Side-chain swaps in a nanobody against truncated hemoglobin GlbN

The target was the group 1 truncated hemoglobin GlbN from Mycobacterium tuberculosis: MGLLSRLRKREPISIYDKIGGHEAIEVVVEDFYVRVLADDQLSAFFSGTNMSRLKGKQVEFFAAALGGPEPYTGAPMKQVHQGRGITMHHFSLVAGHLADALTAAGVPSETITEILGVIAPLAVDVTSGESTTAPV

The starting binder was a nanobody (VHH) of 118 residues: QGQLVESGGGLVQPGGSLRLSCADAGDISSYPYYAWYRQAPGKERELVARIIGDSITDYADFVKGRFTISRDNAKSTLYLQMNSLKPEDTAMYYCARELISSSRPAYWGQGTRVTVSA

Predicted complex (target, then binder):
Amino acid sequence: MGLLSRLRKREPISIYDKIGGHEAIEVVVEDFYVRVLADDQLSAFFSGTNMSRLKGKQVEFFAAALGGPEPYTGAPMKQVHQGRGITMHHFSLVAGHLADALTAAGVPSETITEILGVIAPLAVDVTSGESTTAPV
Amino acid sequence: QGQLVESGGGLVQPGGSLRLSCADAGDISSYPYYAWYRQAPGKERELVARIIGDSITDYADFVKGRFTISRDNAKSTLYLQMNSLKPEDTAMYYCARELISSSRPAYWGQGTRVTVSA
């Protein structure tokens, strides 16, 4: 369903549409992984990983998470990440690299904050040992 | 050149609370994330907390749930709510604007002093 069809149905413009749709997400995901693989606190997590396949799944995931029309066909986030030893520190580094990739793609800072708000709940699924502890 | 201005420090009894504020009037070319650092006399400056966006946070182990970092993007203001303060929390507290590199803050303010004593 394209942007014009969604406007005729009076749906809010998604973050996906605001940043330029599938092609913008592809650009961001490519740049994001360049930054992540250059970070020596993160790069070991990707040893032996098929990066082309991972990037494809991340494009699908991001598109769906930001309100795009395409289905996400990958495994649940918790299943993919469990047992990897990912901490909240690692998650914060990843979030920082995502923010920088979005900035480089020209996304305004208000929209970057929105995107990070969509991503923040994934910390529960991605990190080890934080799923049962909530700040008071 | 951006400037960071900390406030809210002071003298407080053990078990007390303080809320530190940091105003950022700066402009930078990349999306920043913010942090609080502290430095006790004779010790190295150490990370207390960092925030990316509104809710992605990372805390030093010694915080143990006592402090909360937050930001108000409309006011360009960063906060550190400090509860259950201990004498060991006595330090100069610095707000920092970090670039995406996680190795060092890009710059920070002049600090605000927190003293916790009976």

The site was a helical surface of the target running from H89 to A120. In the starting model, binder Y31 in CDR1 lay against target A99, S109, I112 and L116, and hydrogen-bonded to T113 and, through its backbone, to T103. In CDR2, binder I52 rested on target S92, A95 and G96, while binder I56 covered target F91, S92, A95, L116 and A120. Binder R50 and D58 hydrogen-bonded to target H89, and I100 in CDR3 sat on target G96.

Every structure here was computed, and each effect on binding was judged from a prediction of the interface, with nothing measured. Residues are numbered sequentially along each chain, not by an antibody scheme. Each mutant was built on and compared with the best design so far, called the reference.

1. Relative to the reference, the swap I100R seemed to leave predicted complex formation unaffected. The CDR3 isoleucine had rested on target G96, whereas the arginine only grazed target D100, despite their opposite charges. The binder shifted, gaining contacts through S30, I56 and S101, while its Y31 let go of target S109, I112 and T113. These gains and losses may have cancelled, and the swap was not kept.

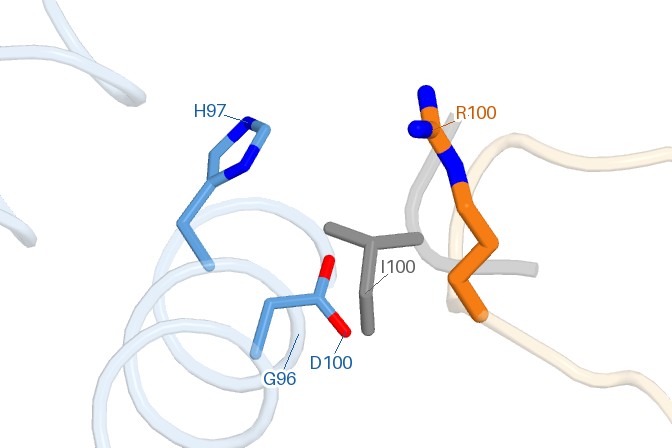
The I100R swap near target G96, H97 and D100, with the old side chain gray, the new one orange and target residues blue. Each close-up shows one of several predicted models, with close polar atoms joined by dashes; a bond that most other predictions lack is treated as absent in the text.

2. The predicted affinity conferred by S101A trailed that of the reference. This CDR3 serine had no consistent contact with the target, yet without its hydroxyl the binder could not be placed reliably. The contacts did not explain the loss, and the starting design remained the reference.

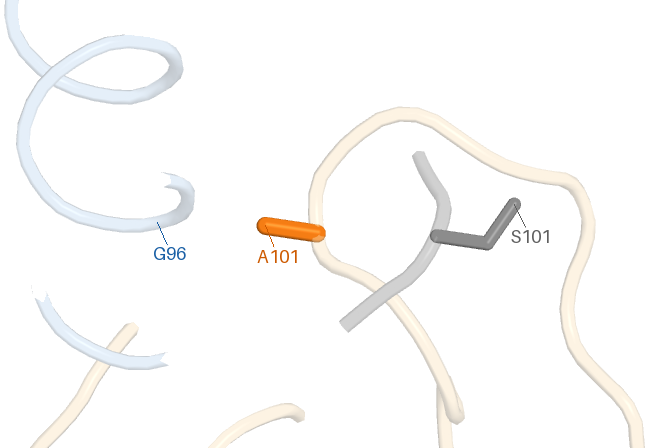
The S101A swap and target G96, with the old binder laid onto the new pose.

3. As a result of P32L, computed affinity increased. The CDR1 proline had made no lasting contact, but the leucine settled against target S109 and I112. The binder shifted: its D54 reached target T113 and its D58 hydrogen-bonded to target S92, while its Y31 gave up target S109, I112 and T113. Leucine's longer nonpolar side chain probably suited I112, and removing proline's backbone constraint may also have helped. This mutant became the reference.

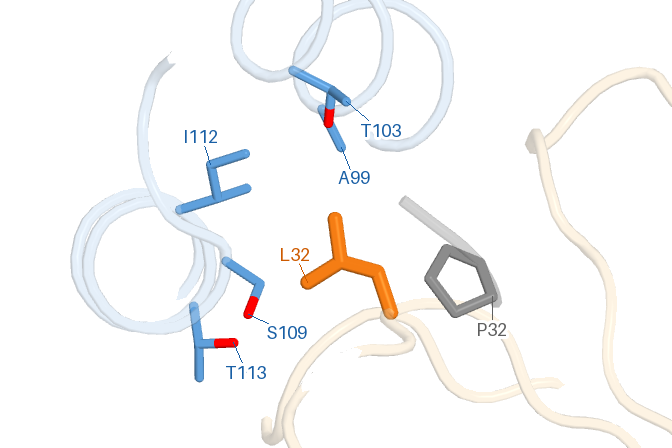
The P32L swap with target A99, T103, S109, I112 and T113.

4. The S30T mutant was classed as affinity-neutral in the prediction. Serine and threonine alike only brushed target S109 from this CDR1 position, so the extra methyl group apparently had little to bury against. New hydrogen bonds from binder R50 to target S92 and from binder S55 to the backbone of target G117 brought no evident benefit. S30 stayed.

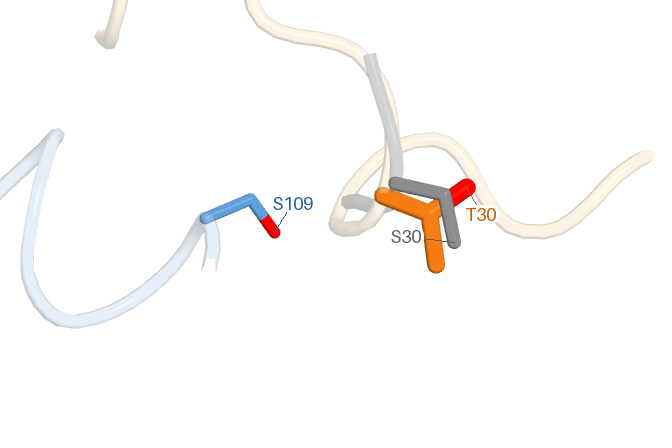
The S30T swap beside target S109.

5. The I100L mutant was predicted to bind about as tightly as the reference. In the current pose, the CDR3 isoleucine made only glancing contact with target D100, and leucine leaned on it more fully. A hydrocarbon side chain cannot hydrogen-bond to a carboxylate, which may be why the closer fit earned nothing. The reference was unchanged.

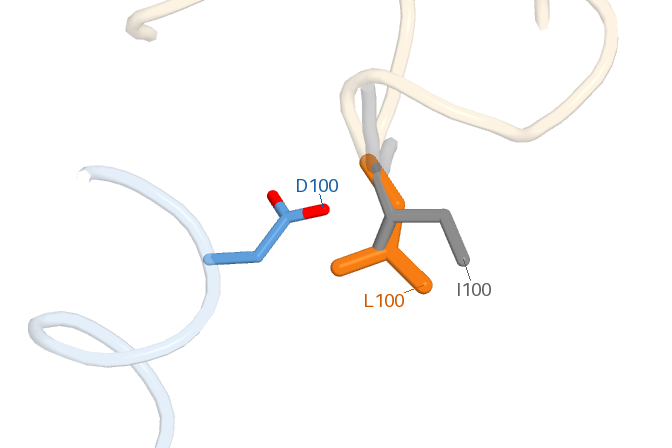
The I100L swap beside target D100.

6. With S101A, now on the L32 background, modelled binding stayed put. Here the binder serine lay against target G96 and hydrogen-bonded to its backbone and to target D100. Alanine lost the hydroxyl's bonds but kept the G96 contact and a bond from its own backbone to D100. Elsewhere, binder D58 lost its hydrogen bond to target S92. The swap was not kept, but it was milder than in mutant 2, perhaps because L32 now steadied the complex.

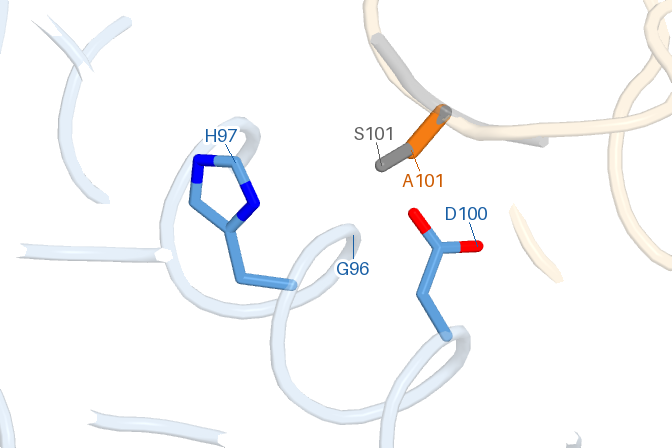
The S101A swap with target G96, H97 and D100.

7. Relative to the reference, I52Y seemed to strongly disfavor complex formation in the prediction. The CDR2 isoleucine had made a nonpolar contact with target L116, and with tyrosine there was no dependable binding arrangement. A long, rigid ring tipped with a hydroxyl may not have fitted where a compact aliphatic group did. I52 was retained.

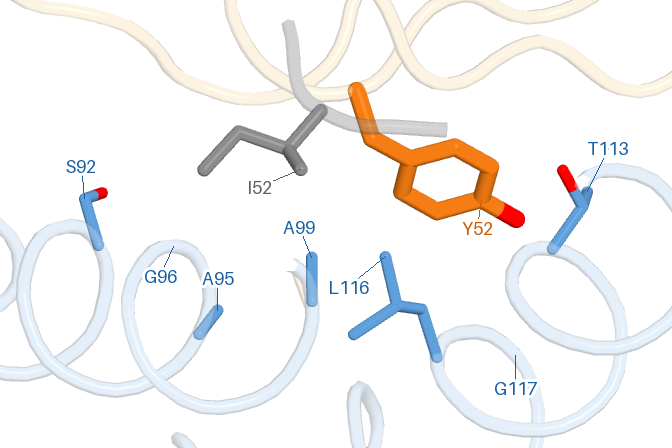
The I52Y swap with target S92, A95, G96, A99, T113, L116 and G117.

8. The computed affinity conferred by S55V roughly equalled that of the reference. The CDR2 serine had skimmed target L116, G117 and A120, and valine made firmer contact with L116 and A120. Binder R50 gained hydrogen bonds to target S92, but binder D54 left target T113. The added nonpolar contact may have been offset or simply too peripheral to matter, and S55 stayed.

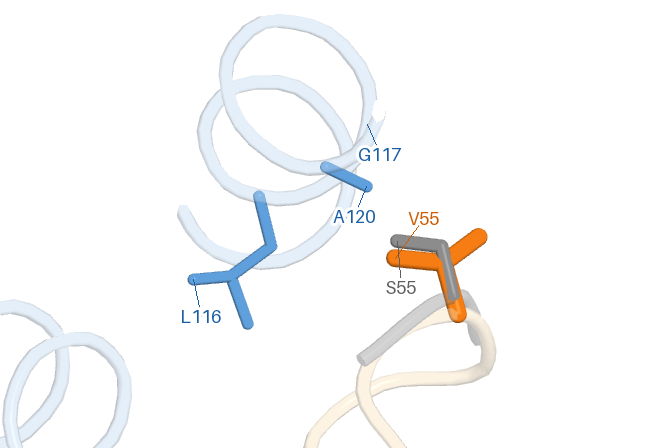
The S55V swap with target L116, G117 and A120.

9. As a result of L32S and I52Q together, predicted affinity decreased sharply. Binder L32 had lain against target S109 and I112, and binder I52 against target L116. With polar side chains in both places, the binder's position became uncertain. Loss of nonpolar contact in CDR1 and CDR2 was a plausible cause, though the damage could not be assigned to either swap. Both were discarded.

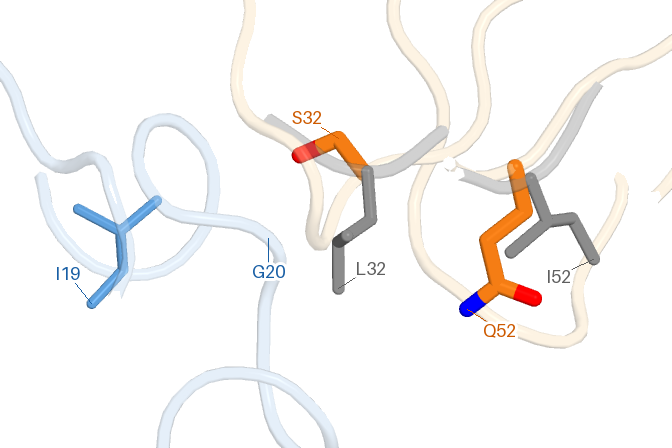
The L32S and I52Q swaps and target I19 and G20, with the old binder laid onto the new pose.

10. The mutant carrying L32P and I100L was classed as affinity-reducing in the prediction. The restored proline touched target A99 in place of S109 and I112, while binder L100 rested on target G96. Binder Y33 and I52 gained packing contacts, but Y33 lost a hydrogen bond to the backbone of target D100, and binder D54 and I56 parted from target T113 and L116, respectively. Because I100L alone had been neutral, losing L32 was the likelier cause. Neither swap was carried forward.

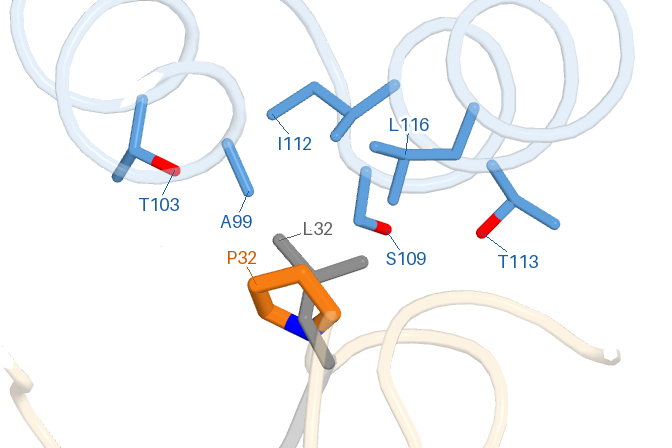
The L32P swap with target A99, T103, S109, I112, T113 and L116.

11. The S55W mutant was expected to bind far less tightly than the reference. The small CDR2 serine had sat just within reach of target L116, G117 and A120, whereas the tryptophan mutant could not be positioned with confidence. Since valine had been tolerated, bulk seemed a more likely problem than hydrophobicity. The reference stood.

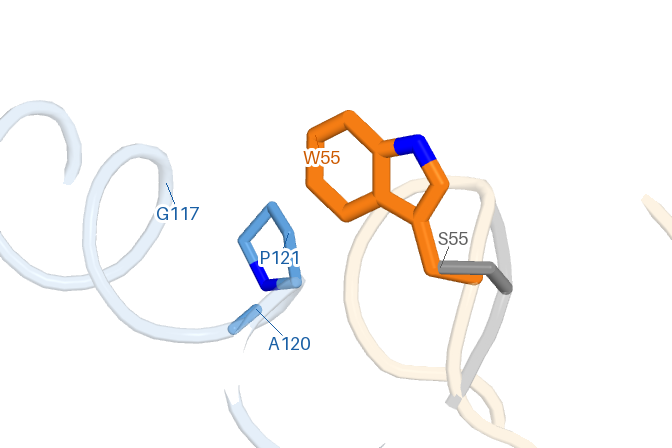
The S55W swap and target G117, A120 and P121, with the old binder laid onto the new pose.

12. With I100H, predicted binding went up. Histidine, like isoleucine before it, only grazed target D100, so the contacts did not account for the gain. A polar CDR3 side chain might have been more comfortable beside that aspartate, although the longer, charged arginine had not helped in the starting design. This mutant, carrying L32 and H100, became the reference.

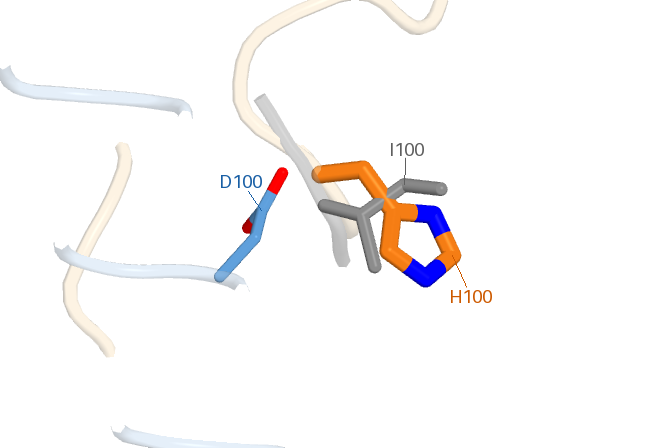
The I100H swap beside target D100.

13. Relative to the reference, Y34R with H100L seemed to strongly disfavor modelled complex formation. Binder Y34 in CDR1 had no persistent target contact, and H100 only brushed target D100, yet the mutant had no trustworthy placement. Earlier results suggested some cost for leucine in place of histidine, and arginine at 34 may have disturbed the binder's own packing. Y34R was never tried alone, so its share remained uncertain. Both swaps were dropped.

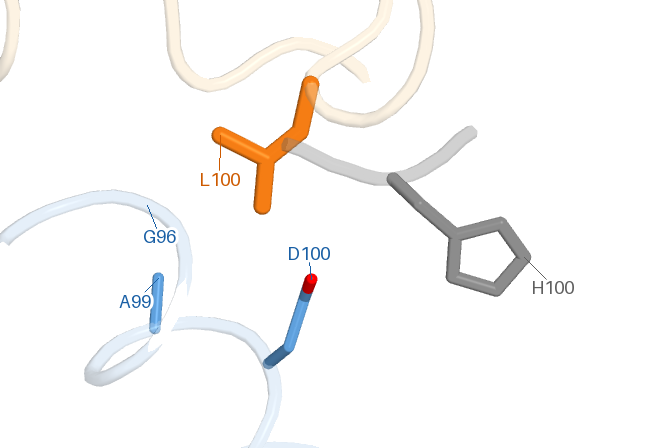
The H100L swap with target G96, A99 and D100.

14. The predicted affinity conferred by Y33F and H100N slightly exceeded that of the reference. Binder Y33 in CDR1 had touched target A99 and hydrogen-bonded to the backbones of target G96 and D100, as well as to the D100 side chain. Phenylalanine, lacking the hydroxyl, simply lay against G96. Binder N100 kept histidine's faint contact with target D100. The tyrosine's hydrogen bonds thus appeared dispensable in this pairing, but neither swap could be credited alone. Both were kept.

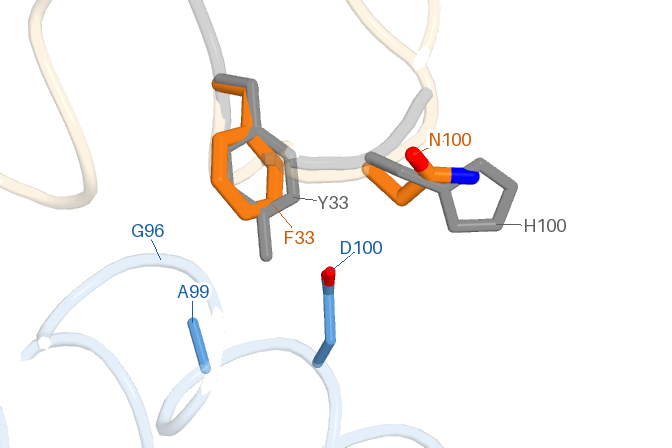
The Y33F and H100N swaps with target G96, A99 and D100.

The best design was mutant 14, which differed from the start by P32L, Y33F and I100N: QGQLVESGGGLVQPGGSLRLSCADAGDISSYLFYAWYRQAPGKERELVARIIGDSITDYADFVKGRFTISRDNAKSTLYLQMNSLKPEDTAMYYCARELNSSSRPAYWGQGTRVTVSA

Its predicted binding was far better than that of the starting design, and its interface was modelled with moderate confidence.

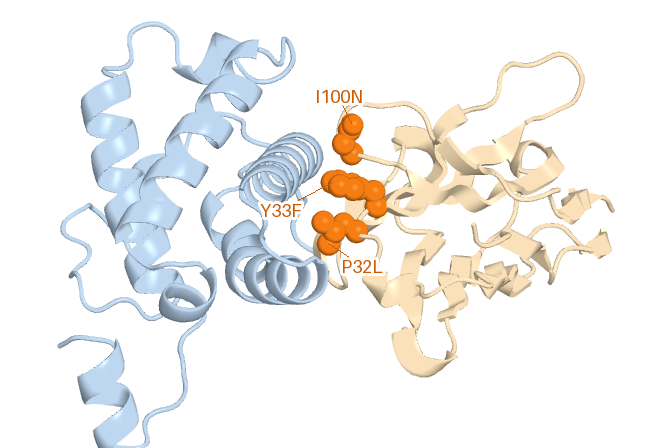
The whole final complex, with the target pale blue, the binder pale orange and the side chains that differ from the start as orange spheres.

Taken together, the predictions favored medium-sized aliphatic side chains against the target's nonpolar residues. The clearest case was binder L32 on target S109 and I112. Binder I52 on target L116, and the unvaried binder I56 across target S92, A95, L116 and A120, fitted the same pattern. Polar residues surrounded this core: the backbones of binder S29 and S30 bonded to target S109, binder D58 to target H89 and S92, and binder S101 to target D100, while binder D54 rested on target T113.

At binder position 100, the predictions favored a polar side chain of modest size, either histidine or asparagine, the latter tested only alongside F33 over target G96. Position 55 accepted serine or valine. The predictions disfavored proline at 32, tyrosine at 52, tryptophan at 55, polar residues at 32 and 52 together, and Y34R paired with H100L, and they tolerated alanine at 101 only once L32 was in place.